User: A lone aspartate, just beyond a leucine-rich helix, is the only acidic residue at this site on a DsrE/DsrF-like family protein from Bacteroidota.

Target: MRTSLLILLVCLSANLLAQQPDGVVDLKPHKIVMQFSDGDSLSQASVVGQVKNIRTAWPNAEVEVVCHGPGLDLLISKTSKASAQVAEWSSKGVVFAACSNTMKRRNVKGEDLLKASKVVPSAMIELTLKQEDNWAYVKAGH

Starting minibinder: SLEKELIKIIKKLNIEIEKRIKRLERIIENYPGNGKLVEQSKKMIRESMILLKIQKIVIEIYESQ

The predicted pose of the binder on its target:
Amino acid sequence: MRTSLLILLVCLSANLLAQQPDGVVDLKPHKIVMQFSDGDSLSQASVVGQVKNIRTAWPNAEVEVVCHGPGLDLLISKTSKASAQVAEWSSKGVVFAACSNTMKRRNVKGEDLLKASKVVPSAMIELTLKQEDNWAYVKAGH
Amino acid sequence: SLEKELIKIIKKLNIEIEKRIKRLERIIENYPGNGKLVEQSKKMIRESMILLKIQKIVIEIYESQ
């Protein structure tokens, strides 16, 4: 009796999770990795706007922004012009990755980064690994 | 036991049901003018919340033994 109830609950859960709303635009979990290397305020505003546009078109998209070179300025507390938007999109599952090699070259420490930041060893390696894992590559900013 | 394994599966499914509710909430926020989509999404949220509540109670009963 109890085993039959548990099996029924598993089956109900599987059926419920398989359903999707009709007539919606693209719900596929597209995987996009964005390379961001521009530090100016317009480019910072542009990349967070691009994240918004992606999530508007594809509500279930997985998005990672890989910041390196001058683009690290987006994730540094003192230089970010979009820290509120970074926090907002991070809370919605967007990953903002900071290149550790850039941090070393620019003498940036983890405590200097926005809280939302995820440190990765190398932007180039991260971009490569994501593309090997079927993430579509997009150059952000310029 | 089989019951113990099924409880583990249900706990994992509850995590997925919670993620589903959040995705449906995002659809409602992003497409408020599409009444059909909004009503479908609200119905699916209600169904998800009911199943989630039932399954949490069942887990509590099983684990209280």

How do they meet?

Advisor: Two binder helices lie along the target's N-terminal helix and reach the loops holding that aspartate, Asp22, and Asn60. Every structure and binding outcome here comes from prediction, not measurement. Each edit alters the binder, and a mutant becomes the parent only if it ranks better.

User: What about L37A, M44E and L51G together? In the second helix, Leu37 touches target Pro21, Met44 target Gln19 to Pro21, and Leu51 target Leu12, Ser13 and Leu16.

Advisor: The mutant ranks far worse, with no reliable placement on the target. Stripping three nonpolar side chains probably removes too much packing.

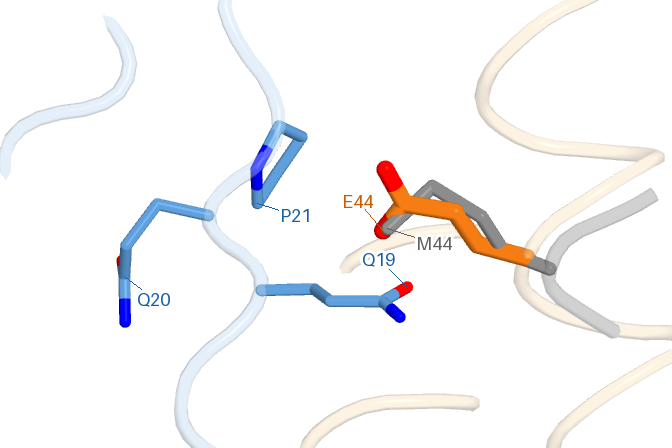
M44E beside target Gln19, Gln20 and Pro21, with the old side chain gray, the new one orange and the target blue. Here and below, any dashes link polar atoms that lie close in one sampled model; the text counts only contacts that most of the models share.

User: And R20K? Arg20, in the first helix, packs against target Leu16 and Leu17 and hydrogen-bonds to the backbone of Leu16 and Gln19.

Advisor: Predicted binding is essentially unchanged. Lysine keeps both bonds and adds one to Leu17's backbone, so either positive side chain seems to suit this helix end.

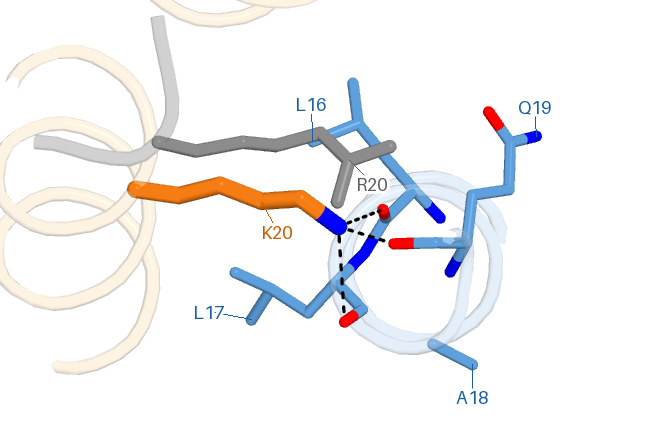
R20K with target Leu16 through Gln19.

User: I28V, E47Q and Q65D? Ile28 has no lasting contact, Glu47 grazes target Leu16 and Gln19, and terminal Gln65 hydrogen-bonds to target Arg2.

Advisor: It ranks about level with the parent. Val28 and Gln47 remain peripheral, and Asp65 lets go of Arg2, suggesting that bond matters little.

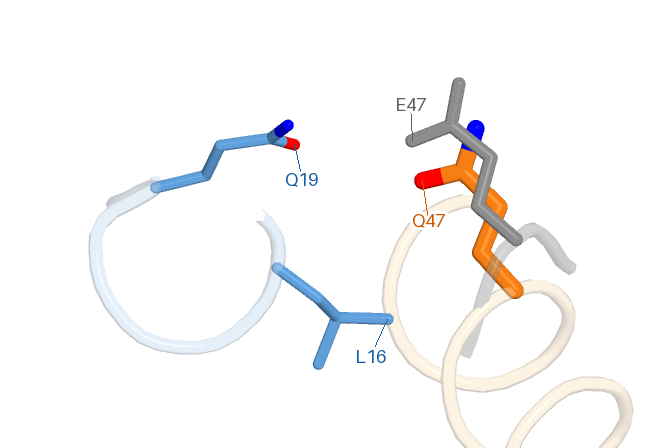
E47Q near target Leu16 and Gln19.

User: Suppose R20K comes with Y31N and L51I. Loop residue Tyr31 touches target Val25 and Pro59 and bonds to Thr56's backbone, while Arg20 and Leu51 flank target Leu16.

Advisor: This outperforms the parent in silico, and all three edits carry forward. Lys20 now reaches target Leu27, Asn31 only brushes Arg55 and Pro59, and Ile51 keeps Leu12 and Leu16. These contacts don't clearly explain the gain.

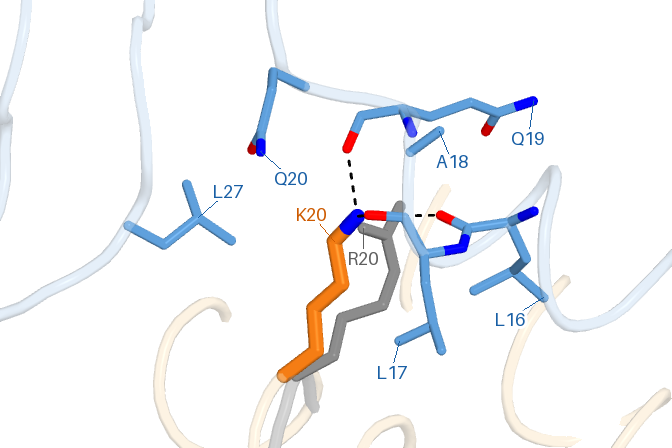
R20K with target Leu16 through Gln20 and Leu27, the old binder overlaid on the new pose.

User: L6P, K36I and I51V? The binder's Leu6 touches target Leu6 and Ile7, Lys36 forms a salt bridge with target Asp22, and Ile51 touches target Leu12 and Leu16.

Advisor: Predicted binding is sharply reduced, and no dependable pose emerges. Proline may disrupt the first helix, though the other edits also remove a charge and some packing.

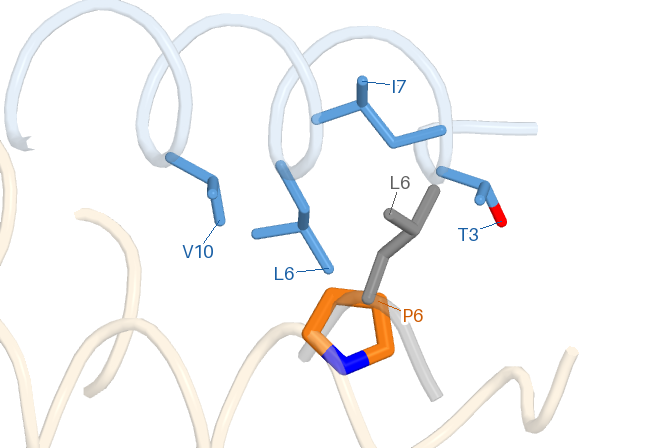
L6P facing target Thr3, Leu6, Ile7 and Val10.

User: Q40S alone? Gln40, in the second helix, touches target Pro21 and hydrogen-bonds to both the backbone and side chain of Asp22.

Advisor: It scores below the parent. Serine retains the backbone bond but appears too short to hold the carboxylate as well.

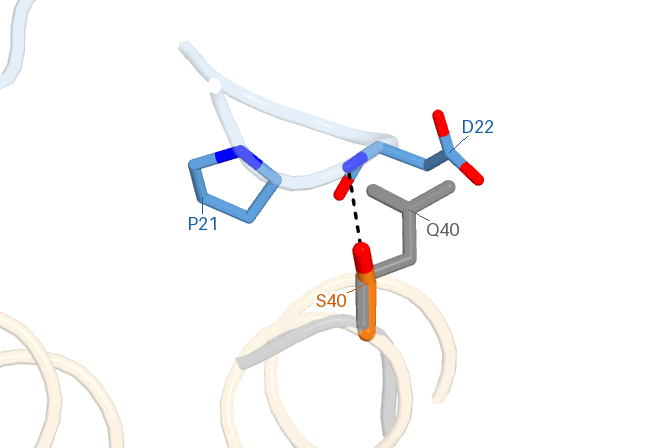
Q40S by target Pro21 and Asp22, the old binder overlaid on the new pose.

User: What does N30L do? Asn30, ending the first helix, hardly meets target Arg55.

Advisor: Predicted binding is greatly improved, making this the parent. Leu30's backbone bonds to Arg55, as does Asn31, and Arg26 gains bonds to target Asn60. Leucine favors helices more than asparagine does, so it may work by positioning its neighbors.

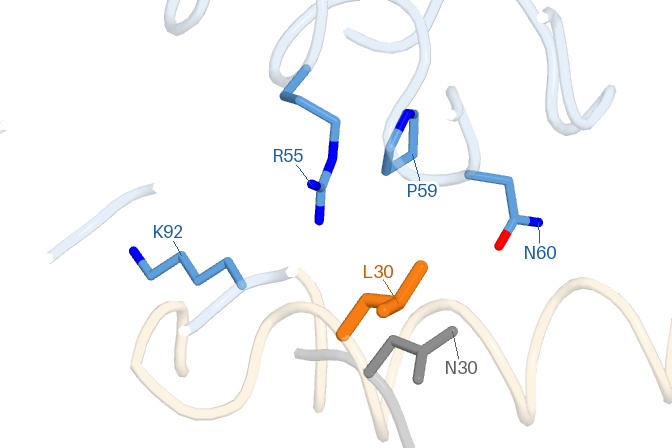
N30L among target Arg55, Pro59, Asn60 and Lys92.

User: R26M, Q40V and Q55E? Arg26 hydrogen-bonds to target Asn60, Gln40 to target Asp22, and Gln55 to target Ser13 and Leu9's backbone.

Advisor: The mutant underperforms badly in silico. Met26 shifts to Arg55 and Pro59, Val40 touches only Pro21, and Glu55 keeps just the Ser13 bond. Losing hydrogen bonds at three places is the likely cost.

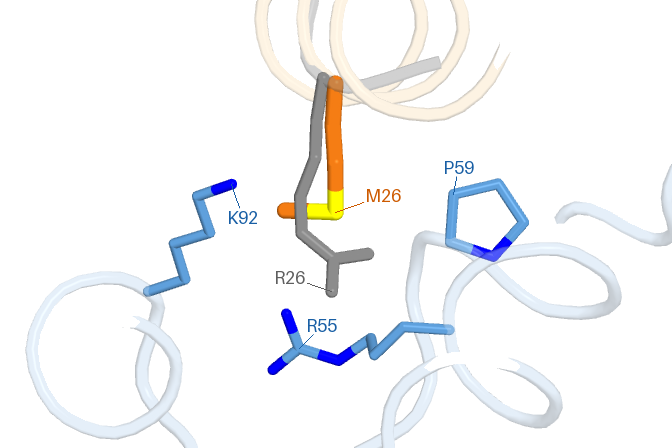
R26M near target Arg55, Pro59 and Lys92, the old binder overlaid on the new pose.

User: And R26L by itself, at that same contact with target Asn60?

Advisor: It ranks far worse. Leucine still touches Asn60 but cannot hydrogen-bond through its side chain. This polar spot seems to prefer arginine's reach and charge.

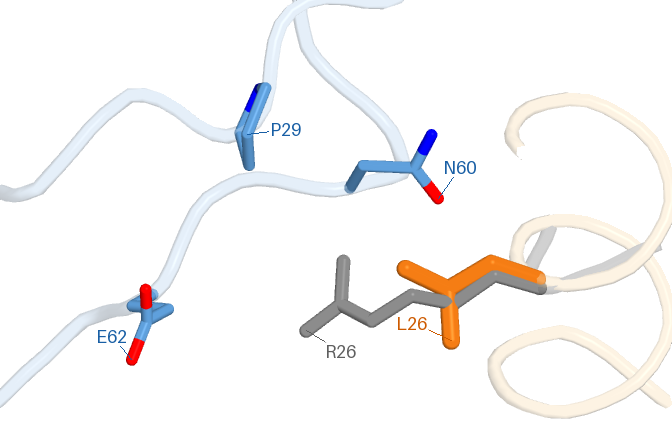
R26L with target Pro29, Asn60 and Glu62.

User: I51L restores the starting residue, where isoleucine touches target Leu12 and Leu16. What happens?

Advisor: The ranking holds about steady, so isoleucine stays. Leucine adds Ser13, and either isomer apparently fills this nonpolar patch.

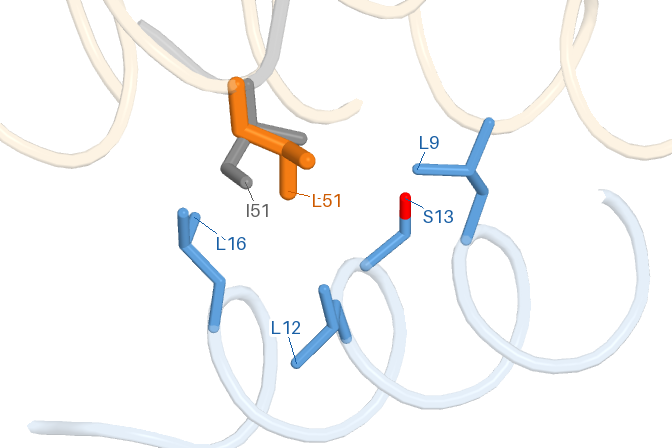
I51L against target Leu9, Leu12, Ser13 and Leu16.

User: R23D, I27A and E47K? Arg23 touches target Leu27 and Lys28, with a backbone bond to Asn60. Ile27 touches target Leu27, Pro59 and Asn60, and Glu47 skims target Leu16 and Gln19.

Advisor: This scores above the parent and replaces it. Asp23 and Ala27 both make backbone bonds to Asn60, while Lys47 stays marginal and Arg26 now mainly packs there. Smaller side chains may let the helix settle closer, but no single edit can be credited.

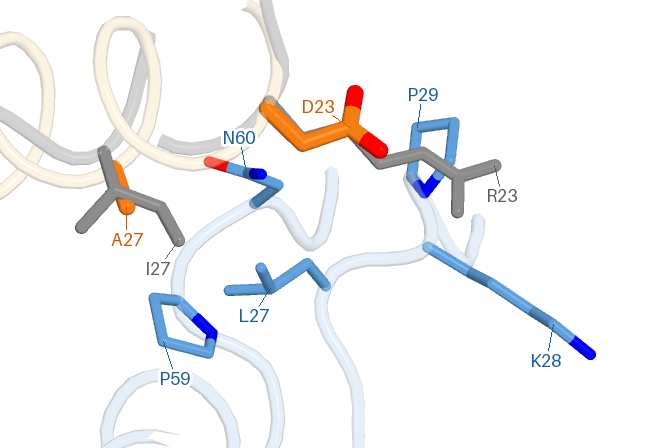
R23D and I27A beside target Leu27, Lys28, Pro29, Pro59 and Asn60.

User: L2N, I10K and K20F? Leu2 touches target Thr3, Ile10 sits against target Leu6, Leu9 and Val10, and Lys20 bonds to the target backbone at Leu16, Leu17 and Gln19.

Advisor: Predicted binding is heavily reduced. Asn2 loses contact, Lys10 brings charge into a greasy patch, and Phe20 packs on leucines without those backbone bonds. Any of these could contribute.

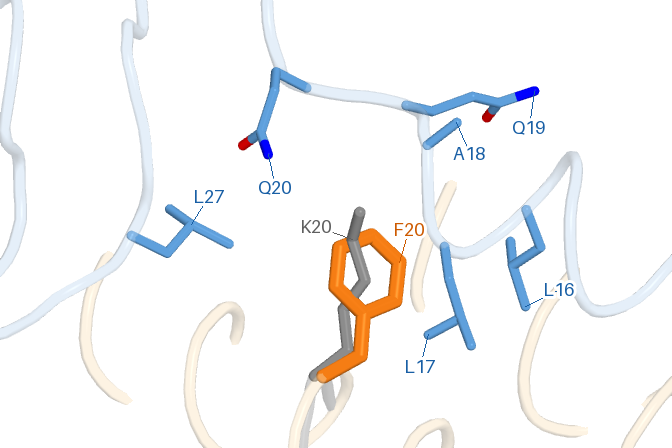
K20F with target Leu16 through Gln20 and Leu27.

User: M44H? Met44 lies across target Gln19, Gln20 and Pro21.

Advisor: It scores far below the parent. Histidine trades Gln20 for Leu16, while Leu37 loses target Pro21 and Gln40 its bond to Asp22's side chain. Flexible methionine probably fits this loop better than a rigid ring.

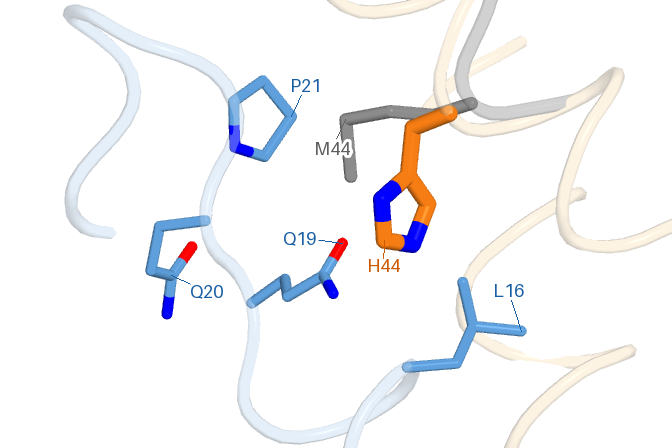
M44H by target Leu16, Gln19, Gln20 and Pro21.

User: I17F, Q40L and M44F? Ile17 touches target Ser13, Leu16 and Leu17, Gln40 bonds to target Asp22, and Met44 covers the loop just before it.

Advisor: In silico it underperforms by a wide margin. Phe17 keeps the same partners, but Leu40 cannot bond to Asp22 and Phe44 touches only Leu16. A weakened hold on the loop is the likely reason.

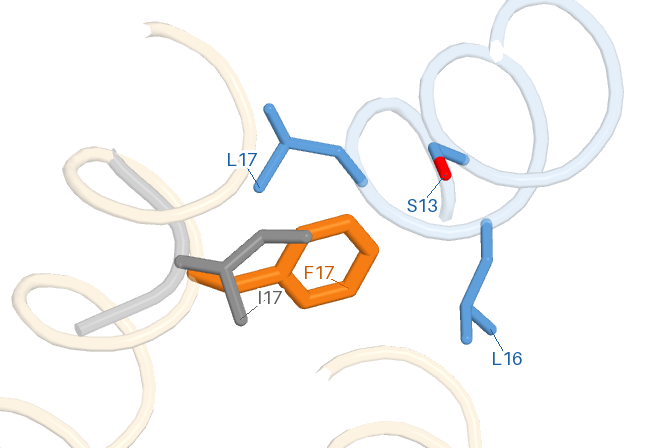
I17F against target Ser13, Leu16 and Leu17.

User: L13S, I17V and K36R? Leu13 touches target Val10 and Ser13, Ile17 lies a turn further along, and Lys36 pairs with target Asp22.

Advisor: Predicted binding is about the same. The binder's Ser13 and Arg36 barely make contact, while Val17 keeps target Leu16 and Leu17. That packing and the salt bridge seem dispensable in this combination.

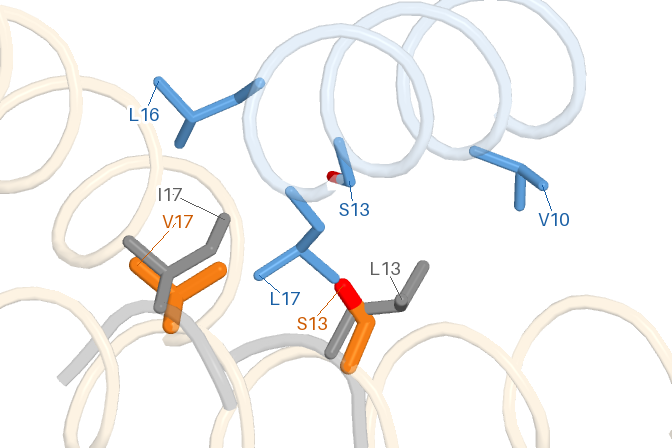
I17V and L13S facing target Val10, Ser13, Leu16 and Leu17.

User: D23T, L37M and Q40R? Asp23 meets target Leu27 and Asn60, Leu37 touches target Pro21 and Pro59, and Gln40 bonds twice to target Asp22.

Advisor: The mutant ranks much worse. Thr23 preserves its contacts, but Met37 leaves both prolines, and Arg40, despite its charge, bonds only to Asp22's backbone. Those two losses plausibly account for it.

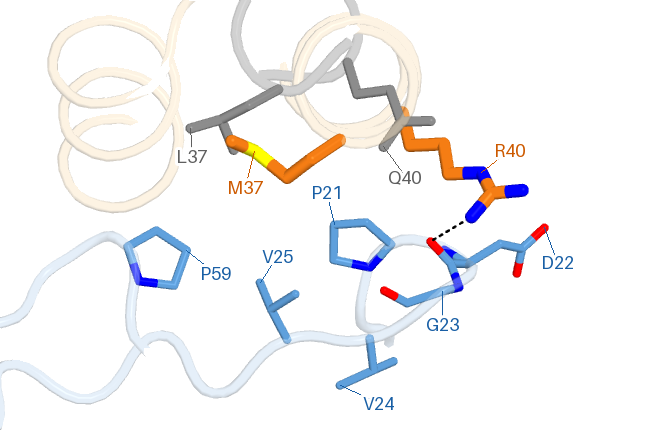
Q40R and L37M near target Pro21 through Val25 and Pro59.

User: E3M, R26Q and A27Q? Glu3 forms a salt bridge with target Arg2 and touches target Leu6, while Arg26 and Ala27 meet target Asn60.

Advisor: It scores well below the parent. Met3 loses the bridge, Gln26 bonds to Asn60, and Gln27 turns to Val24, Val25 and Leu27. Asp23 also loses its Asn60 bond, so added bulk at 27 may displace the helix, though the edits aren't separated.

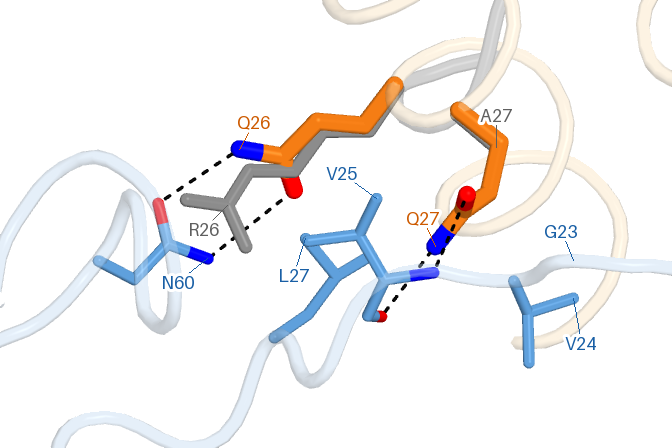
A27Q and R26Q with target Gly23 through Val25, Leu27 and Asn60, the old binder overlaid on the new pose.

User: Y62K? Tyr62, late in the second helix, only grazes target Arg2.

Advisor: Predicted binding is effectively unchanged. Lysine makes no lasting contact, as suits a position at the rim.

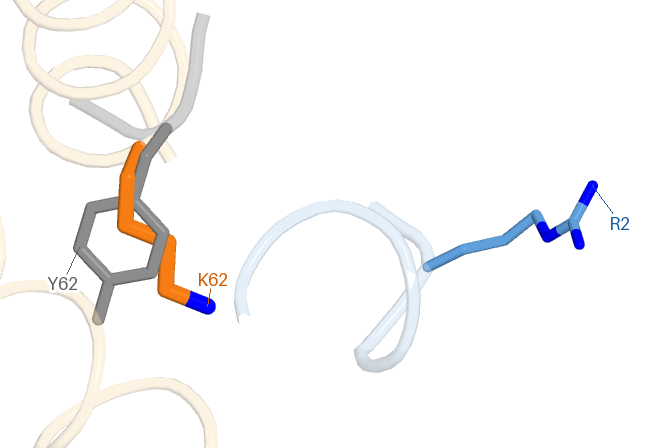
Y62K near target Arg2.

User: Which design is best overall?

Advisor: The one carrying R20K, R23D, I27A, N30L, Y31N, E47K and L51I ranks far better than the start, with a confidently predicted interface.

Final design: SLEKELIKIIKKLNIEIEKKIKDLERAIELNPGNGKLVEQSKKMIRKSMIILKIQKIVIEIYESQ

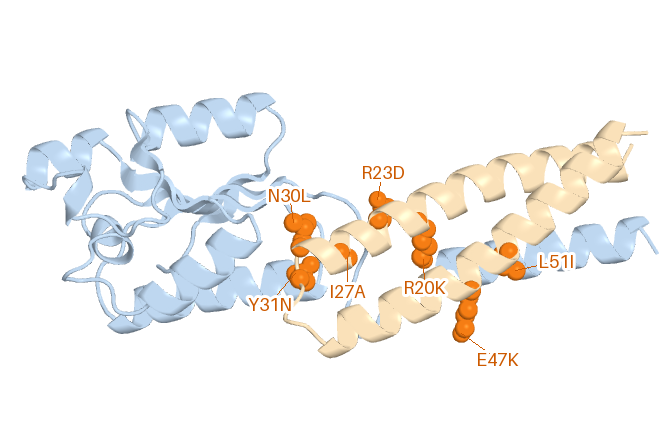
The final complex, target pale blue and binder pale orange, with side chains that differ from the start as orange spheres.

User: What does this target want from a binder?

Advisor: The predictions favor nonpolar side chains at binder positions 6, 10, 17 and 51 along the target's leucine-rich helix, with lysine or arginine at 20 bonding to its end. At the target's Gln19 to Asp22 loop, they favor flexible Met44 and hydrogen-bonding Gln40, with Leu37 beside them. Near target Arg55 and Asn60, they favor Arg26 and Leu30, plus Asp23 and Ala27, which are supported only as part of a group. Binder positions 13, 28, 62 and 65 look tolerant.

The clearest things to avoid are histidine at 44, serine at 40 and leucine at 26. Proline within a helix, charge at 10 and bulk at 27 also look unfavorable, though each appears only alongside other edits.